The target is a DUF6855 domain-containing protein from Microbacteriaceae.

Target sequence: MTMGTRLDPWTLTTPAGDATYQAFIEGDELICELEGATLSYHARSIYDLHEWLVEQGEWVPLGAADEHTEAPQGSVEQFGRSDGNPVGGWFGLLVGQRGQFAVYLPPVLERLGLADLEHGEHAARVRAI

Starting nanobody, numbered sequentially along the chain: QVQLVESGGGLVQPGGSLRLSCVDSRSIRRYYISNWYRQAPGKERELVAALDILRGAKYADSVKGRFTISRDNAKNTVYLQMRDLKPEDTAVYYCNLKGYRPGSESPWGQGTQVTVSS

Computed backbone of the complex, before any changes:
Amino acid sequence: MTMGTRLDPWTLTTPAGDATYQAFIEGDELICELEGATLSYHARSIYDLHEWLVEQGEWVPLGAADEHTEAPQGSVEQFGRSDGNPVGGWFGLLVGQRGQFAVYLPPVLERLGLADLEHGEHAARVRAI
Amino acid sequence: QVQLVESGGGLVQPGGSLRLSCVDSRSIRRYYISNWYRQAPGKERELVAALDILRGAKYADSVKGRFTISRDNAKNTVYLQMRDLKPEDTAVYYCNLKGYRPGSESPWGQGTQVTVSS
Repeated sequence: MTMGTRLDPWTLTTPAGDATYQAFIEGDELICELEGATLSYHARSIYDLHEWLVEQGEWVPLGAADEHTEAPQGSVEQFGRSDGNPVGGWFGLLVGQRGQFAVYLPPVLERLGLADLEHGEHAARVRAI
Repeated sequence: QVQLVESGGGLVQPGGSLRLSCVDSRSIRRYYISNWYRQAPGKERELVAALDILRGAKYADSVKGRFTISRDNAKNTVYLQMRDLKPEDTAVYYCNLKGYRPGSESPWGQGTQVTVSS
């Protein structure tokens, strides 16, 4: 298992297969380097998402949506936005700095061997393993 | 009840190698930190290696460069590869797995004895 670091980041593909991005852990941050943007999630979100997926016990819809579109109920995107998550709503990200949690977090869990993730144009679901 | 079983210990000559295993009957994927401790007779239990799935491995100074911690989620197993063993490595070795939440750690198992003598 290869650690994702600034000097040797993970190269990950979005679930839909429409982009690649680099991701790495630095301190308490999961940093995702996208084309034209950098997103910084609290690193605990990886653990929080995995534990939540374990509690669901089945495949969970990704529900990817930009911040101006309501996230589907029961989805990974809704979980990431929830005020009930341990670091607060949207994992504390400010308006205009928010990415699509359901796009960029699940591939990290997949790389770590913590989740099965659907891939392809119609990729829609993830589950804990 | 969590059922961790340590194995792979034994009697070995100085300079020898052993690989310890720690197997859980259930998935270890919710345990994000894996630890190996050891306890020699009359001494306190001490941490020798820790593996955080996000931040990597850390080792006690006394074992750096000789011991390697790793894990295999598919086999529900954590390993401690020990090389260049010394008499001072003689101890009972225990694994301990921790989730991220308080109270999420595994109970202690029976351990596995490592004895290094000429």

All structures and outcomes here were computed by comparing predicted complexes, and none was measured.

## Trial 1: Y32E and I53V

Y32E and I53V replaced two binder residues that lay against target Y47. Y32, in CDR1, also touched target H50 and E51 and hydrogen-bonded to H50, while I53 sat in CDR2. The pair rendered the binder far less potent in predicted binding. The variant could not be placed reliably, perhaps because a carboxylate had replaced a ring beside the acidic target E51.

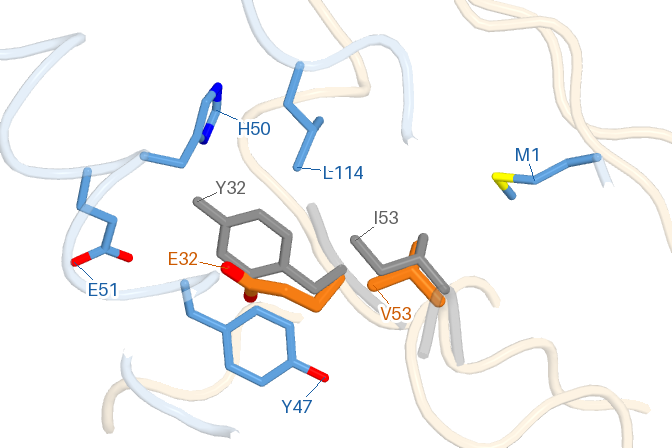
Y32E and I53V laid onto the parent's pose near target Y47, H50 and E51, with old side chains gray, new ones orange and target residues blue. Throughout, dashed lines are the polar contacts of just the one model drawn; a bond that most other predictions lack is treated as absent in the text.

## Trial 2: Y32F and R101G

Y32F removed the hydroxyl from the ring beside target H50, and R101G removed a CDR3 side chain that formed salt bridges with target E51 and E55. With both installed, the design was predicted to be a far inferior binder. No dependable binding mode emerged, and either loss of polar contacts could have been responsible.

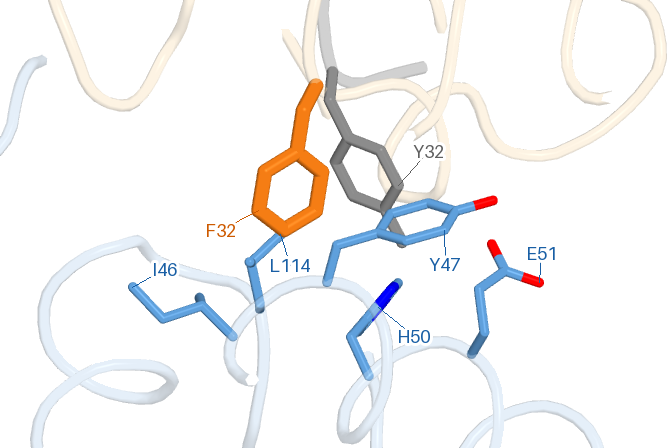
Y32F beside target Y47, H50 and E51.

## Trial 3: R29D and Y32F

Here Y32F came with R29D, at a CDR1 arginine that touched target L114 and I129 and hydrogen-bonded to the backbone of target G113. The model suggested that these replacements left affinity much lower than before. The binder's placement was uncertain. An aspartate may be unwelcome near the target's C-terminus, but the missing tyrosine hydroxyl was an equally plausible cause.

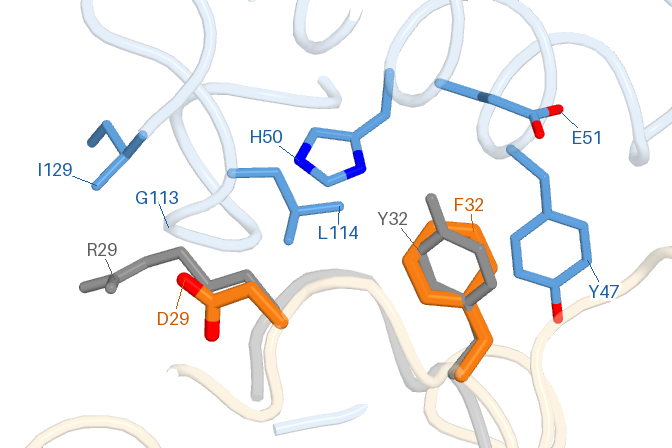
Y32F and R29D near target H50, G113, L114 and I129.

## Trial 4: R29S and D52W

R29S shortened the same arginine, and D52W replaced a CDR2 aspartate that hydrogen-bonded to target Y47. What they produced was much weaker predicted binding, without a trustworthy structure. Serine probably could not span the arginine's contacts, and tryptophan may have crowded target Y47.

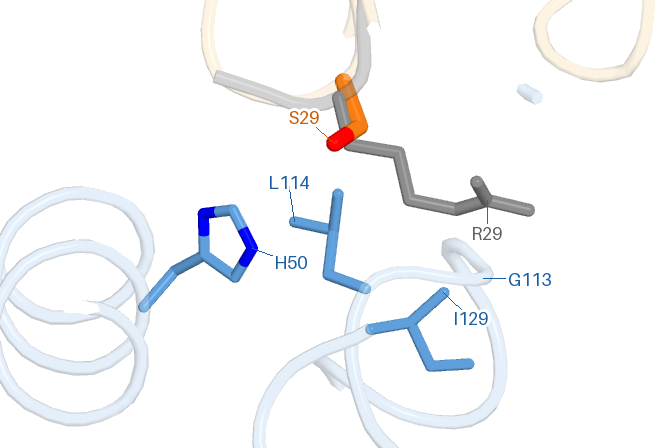
R29S near target G113, L114 and I129.

## Trial 5: R30L and R55D

R30L changed a CDR1 residue resting on target V54. R55D reversed the charge of a CDR2 residue that formed a salt bridge with target D28 and a hydrogen bond to the backbone of target G27. Introducing both brought a decline in predicted binding.

Binder L30 touched target E51 and V54, but D55 held no lasting contact, and binder R29 traded its bond to target G113 for contact with target V54. Repulsion from target D28 is a reasonable explanation, although the leucine may have contributed.

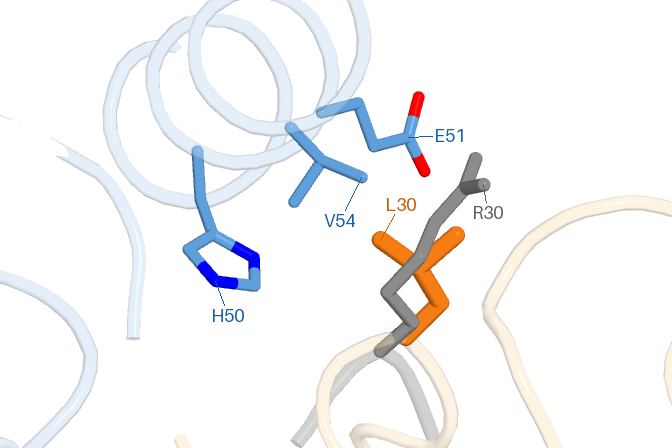
R30L beside target H50, E51 and V54.

## Trial 6: L54V and S104Y

L54V trimmed a CDR2 leucine lying against target I46 and Y47, while S104Y enlarged a CDR3 residue with no regular target contact. Following these replacements, the modelled complex was more stable, and the variant became the parent sequence.

Binder V54 kept the leucine's contacts and added target I25, while Y104 stayed out of the interface. Binder Y32 gained a hydrogen bond to target E51, and binder I53 left target Y47. Valine may fit this hydrophobic patch more neatly, though neither replacement was tested alone.

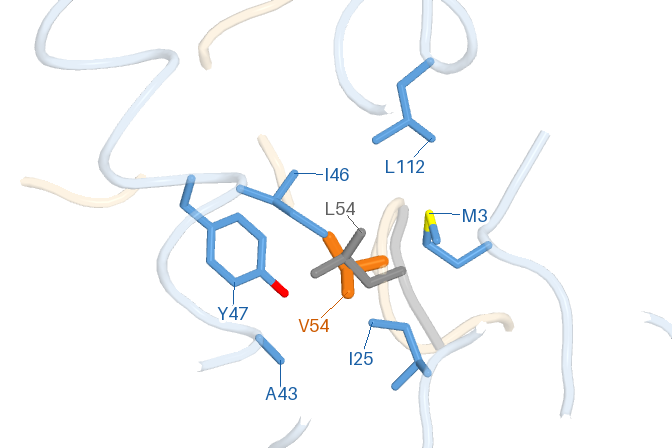
L54V among target I25, I46 and Y47.

## Trial 7: I53V

I53V took one carbon from a binder residue that now leaned on target L114. It rendered the binder neither more nor less potent in the prediction, and the parent sequence stayed.

V53 only grazed target M1 and L112. Binder R29 shifted from target G113 and L114 to target V54, binder R30 gained a salt bridge with target E55, and binder Y32's bond to target E51 moved to the backbone. These gains and losses may have cancelled.

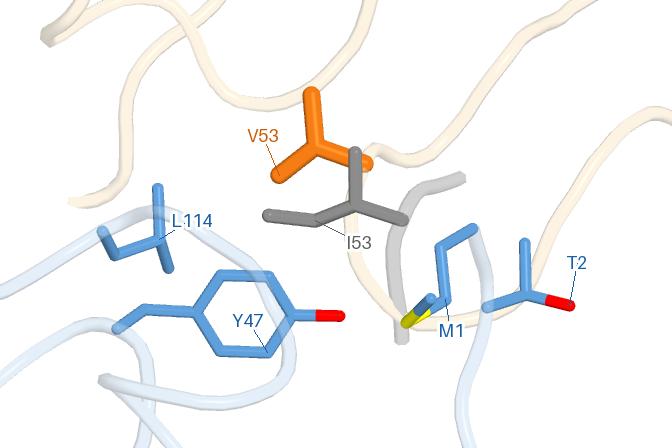
I53V near target M1, Y47 and L114.

## Trial 8: V54S

V54S put a hydroxyl where the binder's valine met target I25, I46 and Y47. With serine installed, the design was expected to be a far inferior binder, and its position on the target was unresolved. A small polar side chain would cover less of that greasy surface and pay to shed its water, which likely explains the drop.

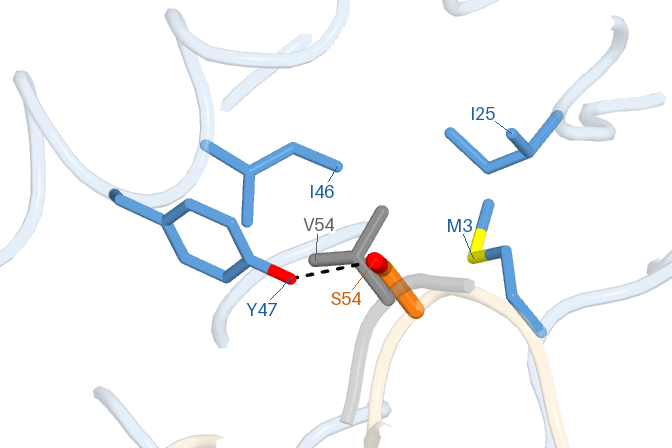
V54S facing target I25, I46 and Y47.

## Trial 9: I53A

I53A cut the binder's isoleucine beside target L114 back to a methyl group. The model suggested that this left affinity lower than before.

The A53 backbone hydrogen-bonded to target Y47 and the backbone of target M3, and the binder's V54 backbone also bonded to Y47. Binder Y100 lost its hydrogen bond to target R44. Since valine had been tolerated, some branched bulk at position 53 may help seat the loop in a way that extra backbone bonds cannot replace.

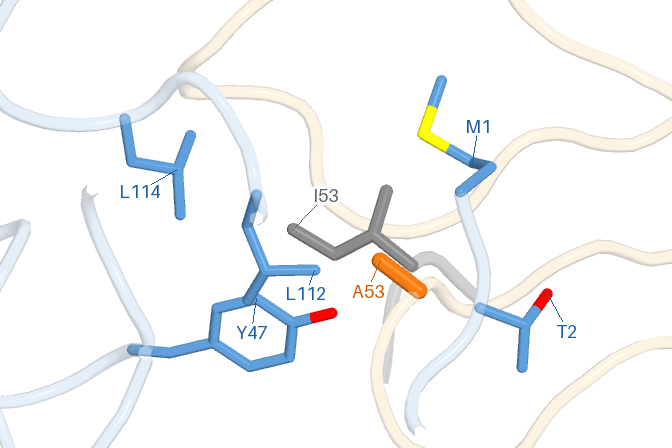
I53A near target Y47, L112 and L114.

## Trial 10: Y32W

Y32W enlarged the binder ring that lay against target Y47, H50 and E51 and hydrogen-bonded to the latter two. What it produced was much weaker computed binding, with no credible docked arrangement. Aromatic character alone was evidently insufficient. The indole is probably too bulky here, and it cannot put a polar group where tyrosine does.

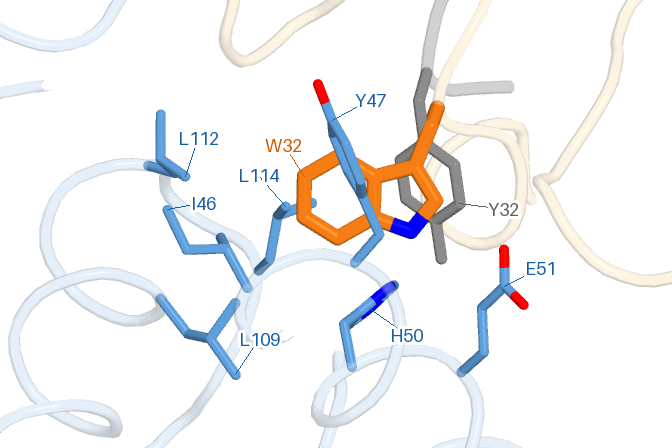
Y32W among target Y47, H50, E51 and L114.

## Trial 11: D52S and V54I

D52S shortened the binder's hydrogen-bond partner for target Y47, and V54I enlarged its contact residue for target I25, I46 and Y47. Introducing them gave no real shift in predicted binding, so neither was kept.

Binder I54 held the same patch, S52 merely brushed target T2 and Y47, and binder I53 regained contact with Y47. The aspartate's hydrogen bond therefore seemed dispensable, unless the added packing compensated for it.

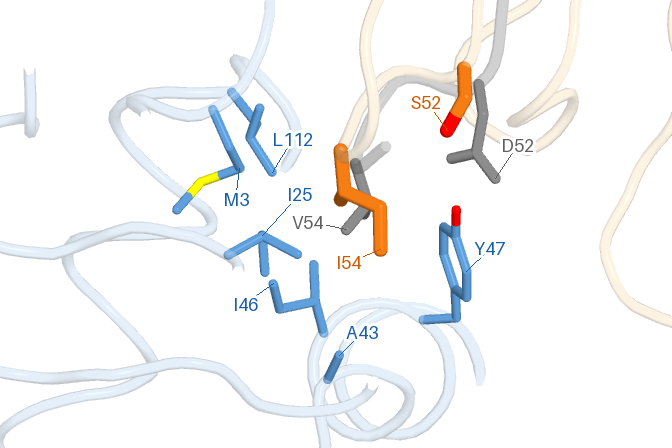
V54I and D52S near target I25, I46 and Y47.

## Trial 12: R30T

R30T replaced a binder arginine that touched target V54 and, in this parent sequence, formed a salt bridge with target E51. Following the replacement, the complex was predicted to be more stable, and this became the parent sequence.

T30 kept only the contact with target V54. Binder R29 moved from target G113 and L114 onto that same valine, binder Y32 switched its bond with target E51 to the backbone, and binder D52 settled against target Y47. Threonine may cover the valine with less flexibility to lose. Similar shifts had brought no gain in trial 7, however, so the contacts do not fully explain the result.

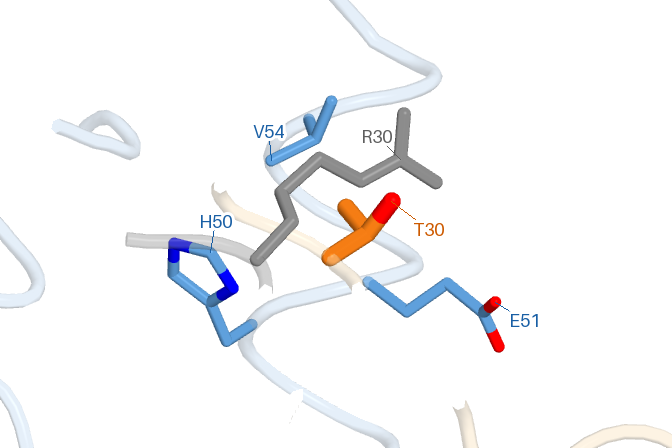
R30T beside target H50, E51 and V54.

## Trial 13: R29Q and G56F

R29Q neutralized the binder residue lying on target V54 and I129, and G56F added a ring to a CDR2 glycine that skimmed target T2. Together they rendered the binder far less potent in modelled binding.

Q29 kept those contacts and hydrogen-bonded to the backbone of target I129, while F56 met target M3. Binder V54 gained target I25 but lost a backbone hydrogen bond with M3. Binder R55 lost its bond to target G27, and binder D52 its packing against target Y47. The ring may have displaced CDR2, though the lost charge could also have mattered.

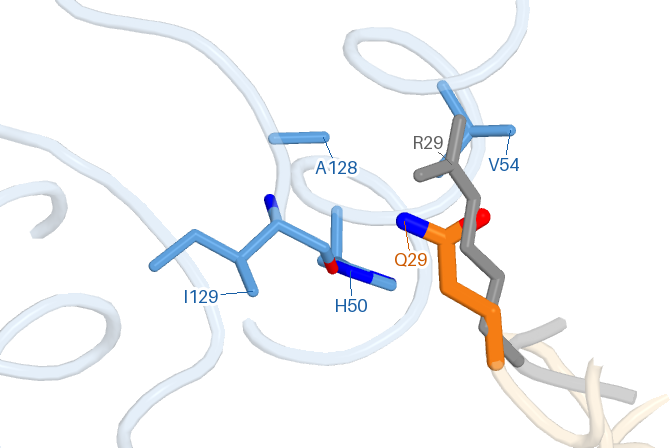
R29Q near target V54, A128 and I129.

## Trial 14: R29K and Y32F

R29K preserved the binder's charge beside target V54 and I129, while Y32F altered the tyrosine bonded to target H50 and the E51 backbone. The model put affinity far below that of the parent sequence and found no reliable orientation. With so conservative a partner, suspicion fell again on the hydroxyl, although lysine cannot reproduce arginine's flat guanidinium group.

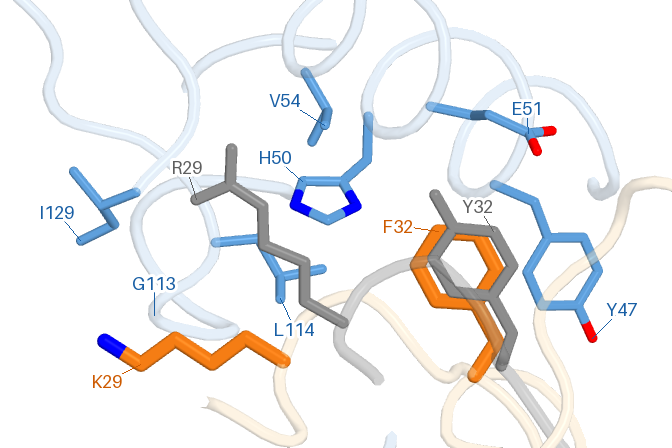
Y32F and R29K near target H50, E51, V54 and I129.

## Trial 15: I53V and Y100N

I53V shortened the binder residue touching target L114, and Y100N replaced a CDR3 ring lying against target R44 and Y47. With both installed, the design was predicted to be a superior binder and became the parent sequence.

V53 again made only glancing contact with target M1 and L112. N100 gave up target R44, stayed against Y47 and gained a hydrogen bond to target D48. Because I53V alone had been neutral in an earlier parent sequence, the asparagine, whose amide can donate to a carboxylate, was the likelier source of the gain.

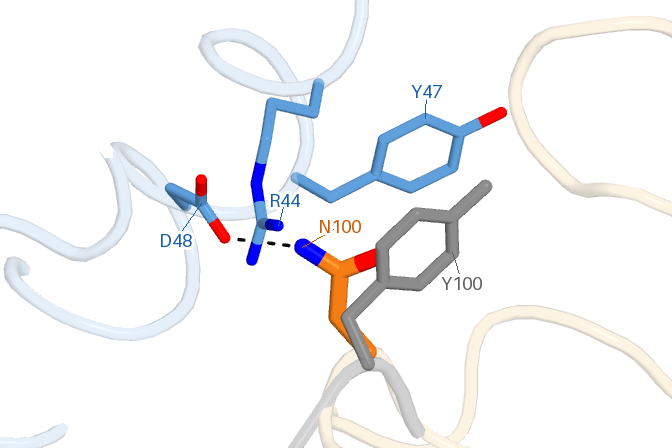
Y100N beside target R44, Y47 and D48.

## Trial 16: Y32F and V54P

Y32F, at the ring beside target Y47 and H50, was paired with V54P. That binder valine nestled among target M3, I46, Y47 and L112 and shared a backbone hydrogen bond with M3. What the pair produced was much weaker predicted binding and an unsettled structure. Besides the missing hydroxyl, proline's constrained backbone and lack of an amide hydrogen may have disturbed CDR2.

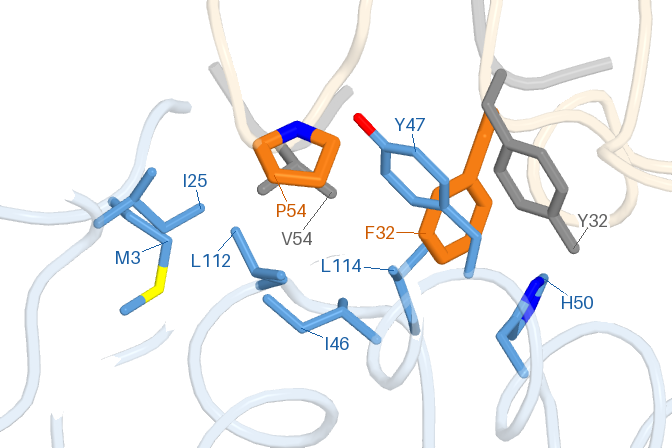
V54P and Y32F among target M3, I46, Y47 and H50.

## Trial 17: T30V and Y32S

T30V swapped hydroxyl for methyl beside target V54, and Y32S removed the binder ring that lay on target Y47 and H50. Introducing them brought a steep decline in computed binding.

V30 still touched target V54, but S32 retained only target Y47, losing the bonds to H50 and E51. New contacts from binder V53, R55 and N100 to target L114, Y47 and E51, respectively, did not make up the difference. Serine was probably too short to do the tyrosine's job, though T30V was not tested separately.

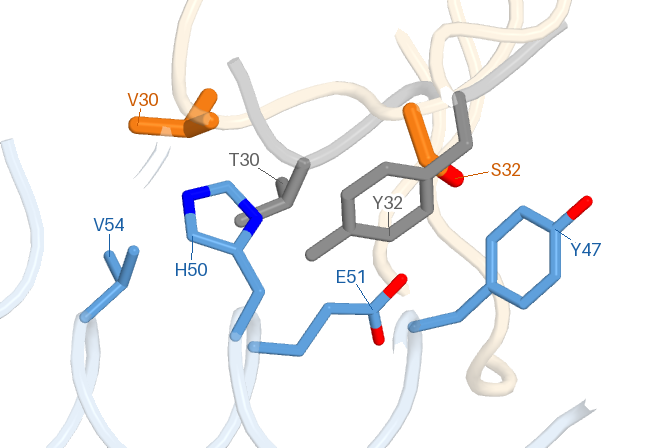
Y32S and T30V near target Y47, H50, E51 and V54.

## The resulting design

The best design came from trial 15 and carried R30T, I53V, L54V, Y100N and S104Y. It was predicted to bind far better than the starting nanobody, with a confidently modelled interface.

Final sequence: QVQLVESGGGLVQPGGSLRLSCVDSRSIRTYYISNWYRQAPGKERELVAALDVVRGAKYADSVKGRFTISRDNAKNTVYLQMRDLKPEDTAVYYCNLKGNRPGYESPWGQGTQVTVSS

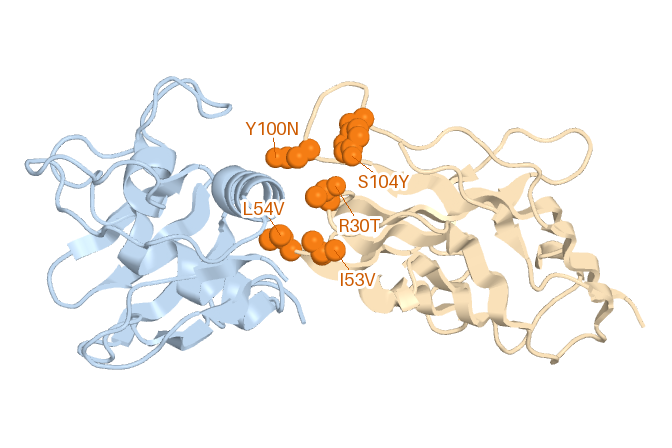
The whole final complex, with the target pale blue, the binder pale orange and side chains that differ from the start as orange spheres.

The predictions favor a binder that grips the target helix around Y47, H50 and E51, chiefly through binder positions 32 and 54. They favor tyrosine at 32, for both packing and hydrogen bonding. Every variant without it fared far worse, although only tryptophan was tested alone. At 54 they favor an aliphatic side chain, valine or perhaps isoleucine, against target I46 and Y47.

Around that core, the favored binder has threonine at 30, valine or isoleucine at 53, and asparagine at 100 reaching target D48. It keeps arginines at 29, 55 and 101, facing target I129, G27 and E51, respectively, though these were only ever replaced alongside another residue. The predictions argue directly against tryptophan at binder position 32, alanine at 53 and serine at 54. On the weaker evidence of paired replacements, they also discourage acids at 29 or 55, proline at 54 and large rings at 52 or 56.